Scientist: The target is a putative thioredoxin from Lysobacter: MNDGSHPRFFWQFPMRPIREKGLAEALPDDGRLRILFLWGKDCPNCDIAKGQILLTPERFVWPDVDWMHDNVYEDPGMGTHFGLHGIPAFFVFRGAKKLGRISQWPGTDAFVAAIEKLRAAPAPLDSLQELQG

The starting nanobody, numbered sequentially along its chain, is: QVQLVESGGGLVQPGGSLRLSCAASGIISSIKAAGWYRQAPGKQRELVARSFSNGYTEYADSVKGRFTISRDNDKSTVYLQMNSLKPEDTAVYYCNIWPVPRRTGKVKSSWGQGTQVTVSS

Folding the sequences together gives this model.
């Protein structure tokens, strides 16, 4: 598994791989949040995200949240699916409903706060606040 | 918090089989992810097989079709069935578990002490 310049990230942190054609089946209506991490090789900001997650991985594991990932350079349909303009990107779902996205890595504290807000909100939540800019 | 005991390793001839067990003890409600990793002398620890709570499993390319990960939730035990063993499978095998936290934000993965698998002709 080639995960860019942060090798073995996906061995060390529990994210399941998915492809665009399997996305719908990965989003059952069971009340859980799902975070889809979209990344690619030769992505310095993806590598920063991976490194910061590995510094404090316990801060990114929640009982009611599942992590998924896709290498969009090996699965271009996923980028097309979301109209993706850059990586890293994190899309947050509850069932098939997209609650929002984080379009860049905002740092650990900001990322965790955004997810905690979604975990605490009554379902359905309208959108995730974008953290770019 | 979670204590892991691997067992089932040993010496086996090429083409043989072994079944590794990882018994988890301590206070856990369930397992978010569980995996088997191996480390041969002079090499980095590598993922062999991993099972997620939703039933998704993944395998290293080198073991696909030969190894099967499974779980017995009633016994809090994770298994690795290893068939058609080859000399290159020789390594210390480690179990790693990500438990579902009983309290918010306090989970770390746990590792066992390892069990030796030696495949020699």
């Amino acid at each position: 598994m080639n995960d860019g310049s942060h090798p073995r990230f996906f061995w060390q942190f529990p994210m399941r791989p998915i492809r665009e054609k399997g996305l719908a089946e990965a989003l059952p209506d069971d009340g859980r949040l799902r975070i889809l991490f979209l990344w690619g090789k030769d992505c310095p900001n993806c590598d920063i995200a991976k490194g910061q997650i590995l510094l404090t991985p316990e801060r990114f594991v929640w009982p009611d949240v599942d992590w998924m990932h896709d290498n969009v350079y090996e699965d271009p349909g996923m980028g097309t699916h979301f109209g993706l303009h850059g990586i890293p990107a994190f899309f947050v779902f509850r069932g098939a409903k997209k609650l929002g996205r984080i379009s860049q890595w905002p740092g650990t504290d900001a990322f965790v706060a955004a997810i905690e807000k979604l975990r605490a909100a009554p379902a359905p939540l309208d959108s995730l606040q974008e953290l770019q800019g | 918090q979670v204590q892991l005991v691997e067992s089932g390793g040993g010496l086996v001839q090429p083409g043989g089989s072994l079944r590794l067990s990882c018994a988890a003890s301590g206070i856990i409600s369930s397992i978010k992810a569980a995996g088997w990793y191996r480390q041969a002398p002079g090499k980095q620890r590598e993922l062999v097989a991993r099972s997620f709570s939703n039933g998704y499993t993944e395998y290293a390319d080198s073991v696909k079709g030969r190894f099967t990960i499974s779980r017995d939730n009633d016994k809090s035990t994770v298994y690795l069935q290893m068939n058609s063993l080859k000399p290159e499978d020789t390594a210390v095998y480690y179990c790693n578990i990500w438990p579902v936290p009983r309290r918010t934000g306090k989970v770390k993965s746990s590792w066992g002490q390892g069990t030796q698998v030696t495949v020699s002709s």

Colleague: All structures and binding effects here are predictions, so experiments might show something different.

Scientist: What happens with R50N and V100I? The binder's Arg50 in CDR2 hydrogen-bonds to the backbone of target Phe10, and its Val100 in CDR3 rests against target Pro63.

Colleague: The pair is predicted to impair binding severely, and no reliable pose emerges. Asparagine may be too short to reach that backbone, though the bulkier isoleucine could also contribute.

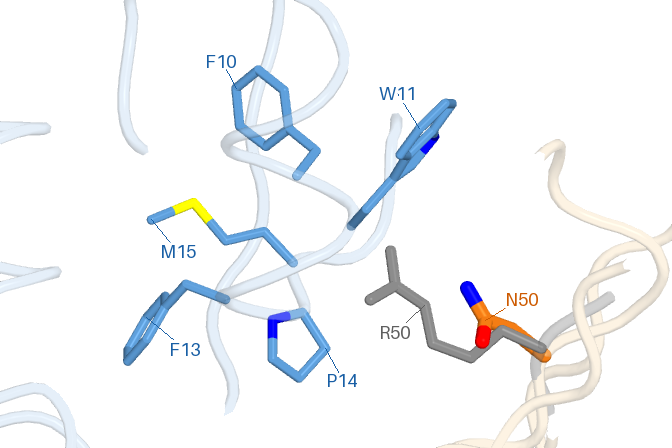
R50N is shown near target Phe10, Trp11 and Phe13, with the old side chain gray, the new one orange and target residues blue. Throughout, dashed lines are the polar contacts of just the one model drawn; some don't hold up in repeat predictions, and the text doesn't count them.

Scientist: And E58K? The binder's Glu58 only grazes target Pro17.

Colleague: It is computed to be strongly unfavorable. Lysine finds no lasting contact, but so small a loss hardly explains the result. Positive charge may be unwelcome near the target loop carrying Arg16.

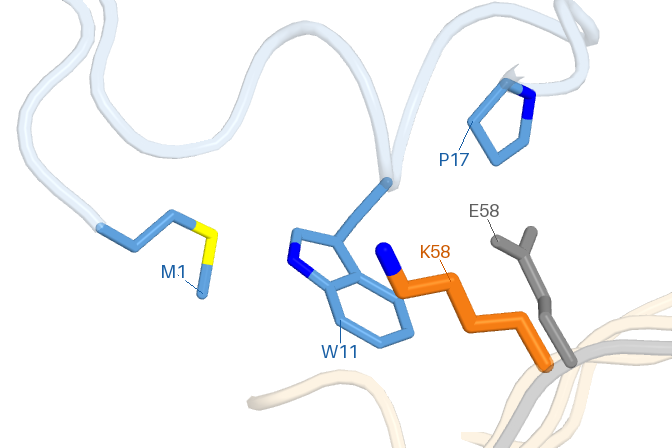
E58K is shown with target Trp11 and Pro17.

Scientist: What about R50K with Y56H? Arg50 holds the target's Phe10 backbone, while Tyr56 lies against target Arg16 and Pro17.

Colleague: This is predicted to be very damaging. Lys50 bonds to the backbones of target Phe10 and Phe13, but His56 merely brushes Pro17, and binder Glu46 loses target Trp11. Reduced packing may outweigh the extra hydrogen bond.

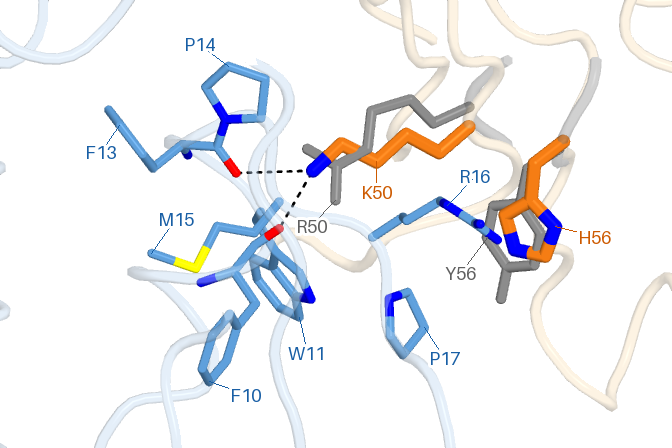
R50K and Y56H are shown with target Phe10, Phe13, Arg16 and Pro17.

Scientist: Suppose F52R accompanies Y56D? Binder Phe52 covers target Pro14, Met15 and Arg16, and Tyr56 extends that cover to Pro17.

Colleague: Binding is predicted to be greatly impaired, with no dependable pose. Charged side chains probably cannot replace the broad surfaces that two rings offer this loop.

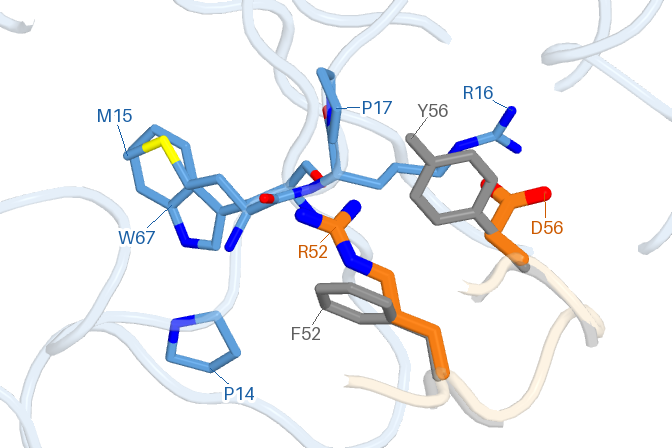
F52R and Y56D are overlaid on the reference pose near target Pro14 through Pro17.

Scientist: How about S53G and S109N? Neither binder serine touches the target consistently.

Colleague: Together they are predicted to improve binding, and this variant becomes the reference. Neither new residue makes steady contact, but binder Lys32 and Arg50 gain hydrogen bonds to the backbones of target Pro63 and Phe13, respectively. The binder's loops may settle differently, through either change or both.

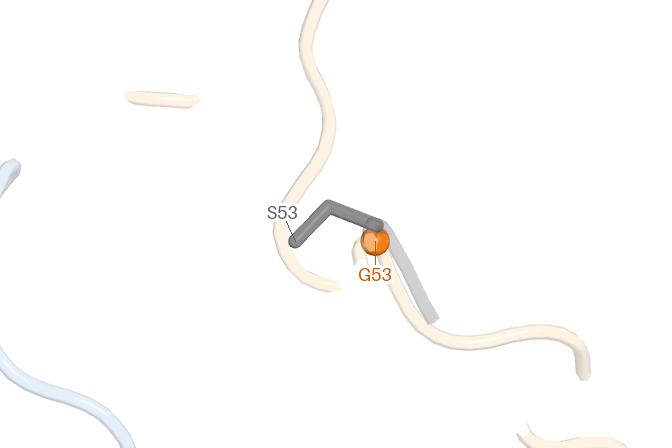
S53G is shown with no target residue close enough to draw.

Scientist: What do K32S and F52Y do? Lys32 in CDR1 touches target Val61 and Pro63, bonds to the backbones of Trp62, Pro63 and Val65, and forms a salt bridge with Asp66. Binder Phe52 covers target Pro14 through Arg16.

Colleague: They are computed to be highly unfavorable, leaving the pose uncertain. Serine is probably too short to sustain lysine's network, although the added hydroxyl at 52 may also matter.

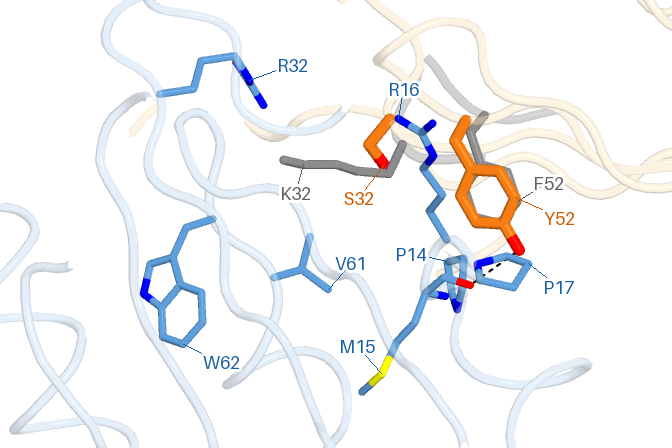
K32S and F52Y are shown with target Pro14, Arg16, Val61 and Trp62.

Scientist: And F52L with Y56R, replacing the rings along target Pro14 through Pro17?

Colleague: That is predicted to be severely damaging, and the binder cannot be placed reliably. Leucine lacks a flat face, and arginine may repel target Arg16.

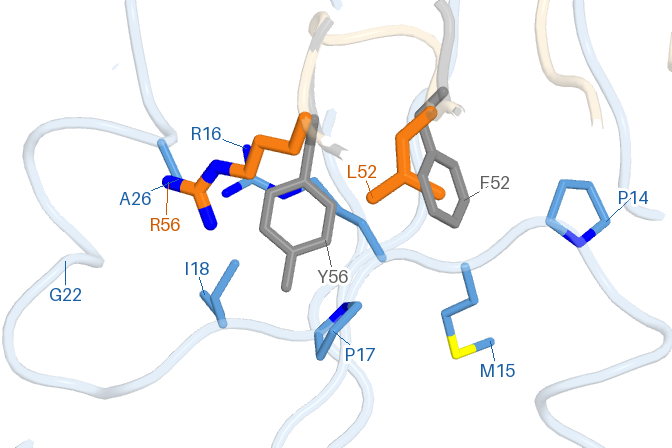
F52L and Y56R are overlaid on the reference pose near target Pro14 through Pro17.

Scientist: What about K32Y and P101H? Binder Lys32 pairs with target Asp66 but sits near the target's positive Arg32. Binder Pro101 touches target Val61, Trp62 and Pro63.

Colleague: The pair is computed to be favorable and joins the reference. Tyr32 lies against target Pro14, Val61 and Pro63 and bonds to the Val65 backbone. His101 has no stable contact, while binder Val107 gains target Val61 and Pro63. Binder Arg50 loses its Phe13 bond, and Trp98 leaves target Pro57. Added nonpolar packing and relief of charge repulsion plausibly outweigh the losses, including the salt bridge, though neither change is isolated.

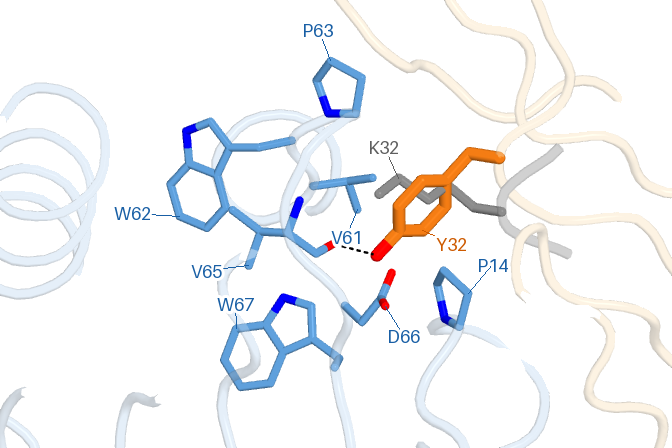
K32Y is shown with target Pro14, Val61, Pro63 and Val65.

Scientist: How do F52Q and Y56Q fare, where the binder's rings cover target Pro14 through Pro17?

Colleague: They are predicted to impair binding. Gln52 keeps only target Pro14, while Gln56 touches and hydrogen-bonds to Arg16. That bond and some gains nearby apparently cannot repay the lost packing against Met15 and Pro17.

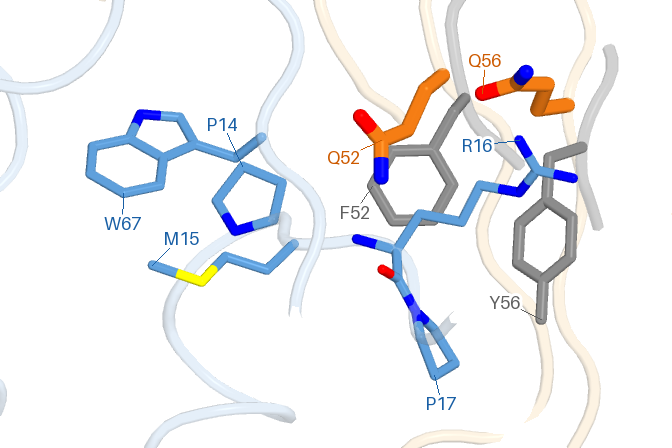
F52Q and Y56Q are shown with target Pro14 through Pro17.

Scientist: And Y32F with E58S? Tyr32 bonds to the target's Val65 backbone, and binder Glu58 skims target Pro17.

Colleague: This variant is computed to be strongly unfavorable. Phe32 retains target Pro14 and Val61 but loses Pro63 and the Val65 bond, while Ser58 has no steady partner. The missing hydroxyl is a plausible cause, though serine may share responsibility.

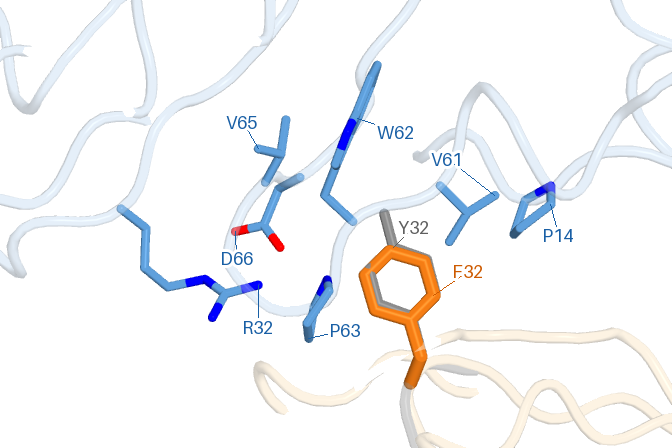
Y32F is shown with target Pro14, Val61, Pro63 and Val65.

Scientist: What if Y32F comes with R50H? The old side chains bond to the target backbone at Val65 and Phe10.

Colleague: Binding is predicted to be sharply impaired. Phe32 meets target Val61 and Trp67, and His50 rests on Pro14, but both hydrogen bonds vanish. New packing elsewhere seems a poor substitute for those anchors.

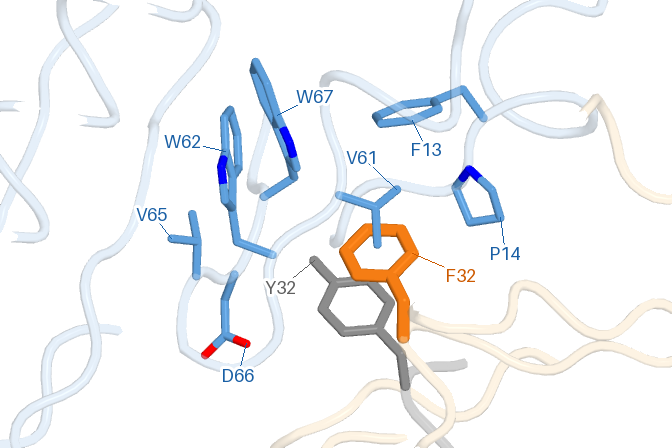
Y32F is shown with target Val61, Val65 and Trp67.

Scientist: What of F52W and V100L? Phe52 sits on target Pro14 through Arg16, and Val100 on target Pro63.

Colleague: They are predicted to be very damaging. Trp52 keeps the same partners and Leu100 adds target Val61 and Trp62, but the pose shifts. Despite new bonds elsewhere, binder Tyr32 and Tyr37 lose theirs to the backbones of target Val65 and Trp11. The extra bulk may push the binder out of place.

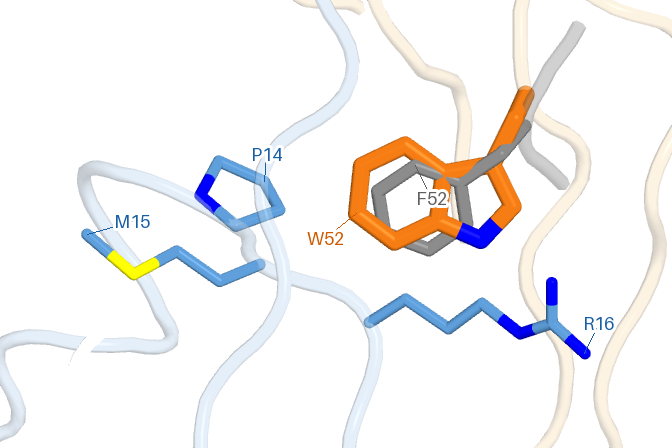
F52W is shown with target Pro14, Met15 and Arg16.

Scientist: And E58Q alone, at the binder glutamate that brushes target Pro17?

Colleague: It is predicted to be tolerated, with binding essentially unchanged, so the reference stays. Gln58 lightly touches target Met15 and Pro17. The negative charge therefore seems dispensable here.

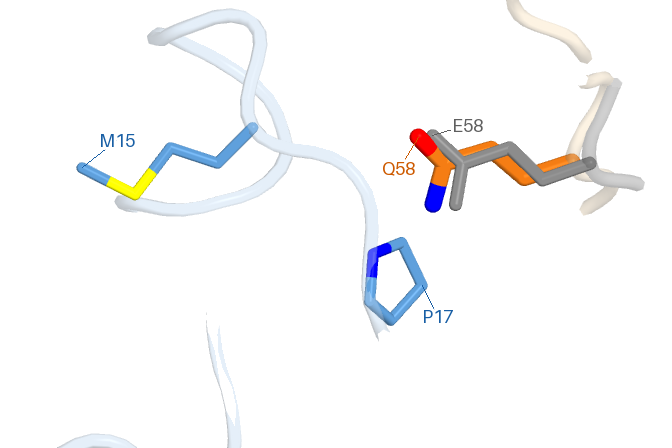
E58Q is shown with target Met15 and Pro17.

Scientist: What does H101L do? Binder His101 has no regular partner on the target.

Colleague: It is predicted to be advantageous and is carried into the reference. Leu101 has no steady partner either, but binder Arg50 gains bonds to the backbones of target Trp11 and Phe13, and binder Trp98 reaches target Glu58. The effect looks indirect, perhaps through CDR3 shape.

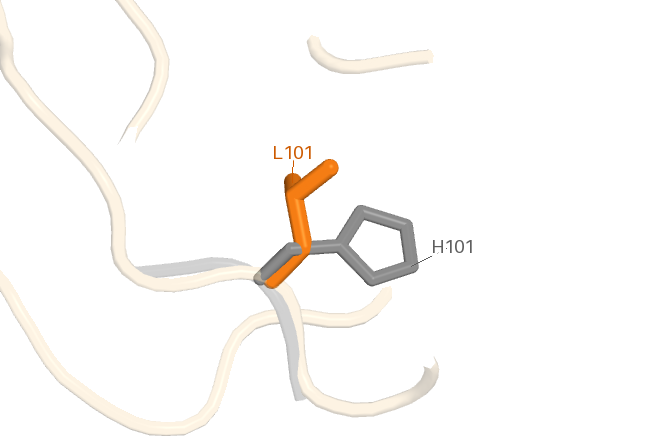
H101L is shown with no target residue near enough to draw.

Scientist: How about Y32H and Y56F? Tyr32 now touches target Pro14 and Val61 through Pro63 and bonds to Val65, while Tyr56 lies on target Arg16 and Pro17.

Colleague: The combination is computed to be unfavorable. Phe56 preserves its packing, but His32 keeps only target Val61 and Pro63. The smaller ring probably spans this site less well, though losing the hydroxyl at 56 could count too.

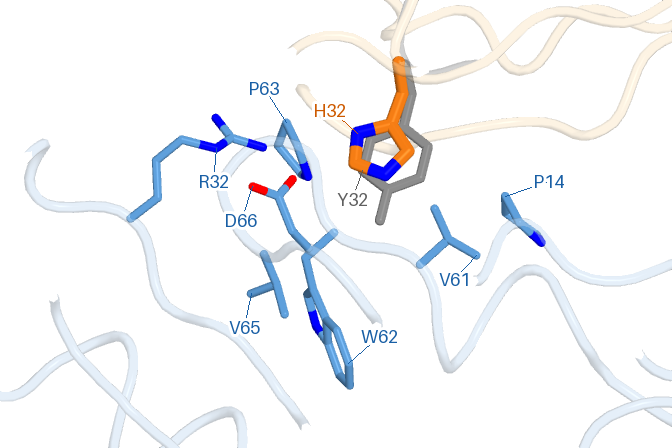
Y32H is shown with target Pro14, Val61, Pro63 and Val65.

Scientist: And Y32K with Y56F, starting from those same contacts?

Colleague: They are predicted to impair binding. Phe56 again keeps its partners. Lys32 recovers its backbone bonds and the salt bridge to target Asp66, but misses Pro14 and sits near target Arg32. Binder Arg50 loses its Trp11 bond, and Lys108 its packing against target Glu58. Repulsion and reduced packing may be responsible, but an effect of Y56F cannot be excluded.

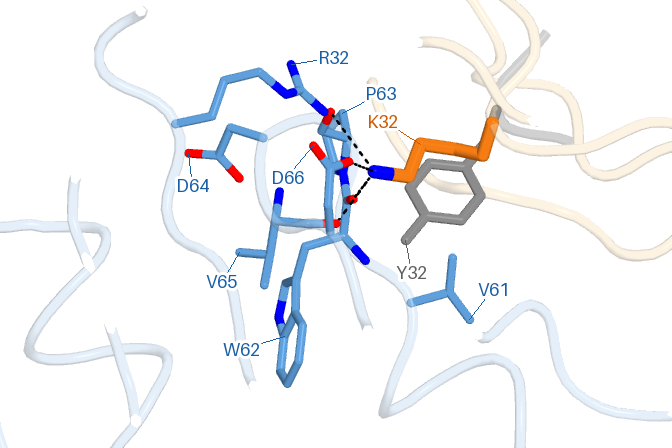
Y32K is shown with target Arg32, Val61, Val65 and Asp66.

Scientist: Which design is best overall?

Colleague: The one carrying K32Y, S53G, P101L and S109N, which together are predicted to improve binding greatly over the start, with a confidently modelled interface: QVQLVESGGGLVQPGGSLRLSCAASGIISSIYAAGWYRQAPGKQRELVARSFGNGYTEYADSVKGRFTISRDNDKSTVYLQMNSLKPEDTAVYYCNIWPVLRRTGKVKNSWGQGTQVTVSS

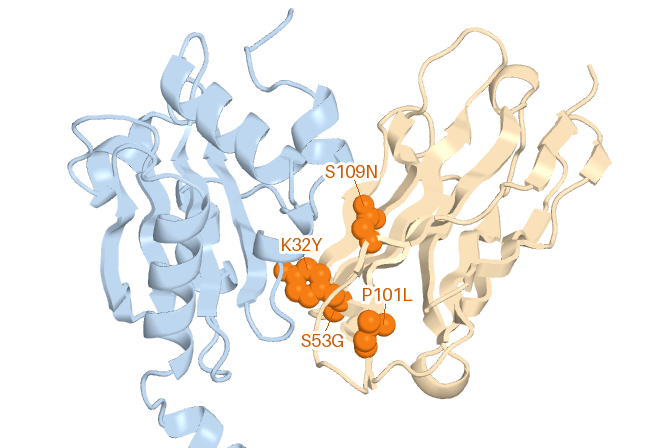
The final complex is shown with the target pale blue, the binder pale orange and side chains differing from the start as orange spheres.

Scientist: So what does this target want from a binder?

Colleague: The predictions favor rings laid against its proline-containing loops, together with hydrogen bonds to its backbone. Binder Phe52 and Tyr56 cover target Pro14 through Pro17, and the long Arg50 reaches the backbones of target Phe10, Trp11 and Phe13. Framework Tyr37, Glu46 and Leu47 surround target Trp11. Tyrosine at binder position 32 supplies both features, spanning target Pro14 and Val61 through Pro63 while bonding to Val65.

In CDR3, nonpolar Trp98, Val100 and Val107 cover that same patch, while Lys108 forms a salt bridge with target Glu58 and the Asn109 backbone bonds to it. Leucine is favored over histidine at 101, even without steady contact.

The predictions argue against lysine at binder position 58. From paired changes only, they also discourage replacing the rings at 52 and 56 with charged or flexible polar side chains, shortening Arg50, removing the Tyr32 hydroxyl, or enlarging 52 and 100 together.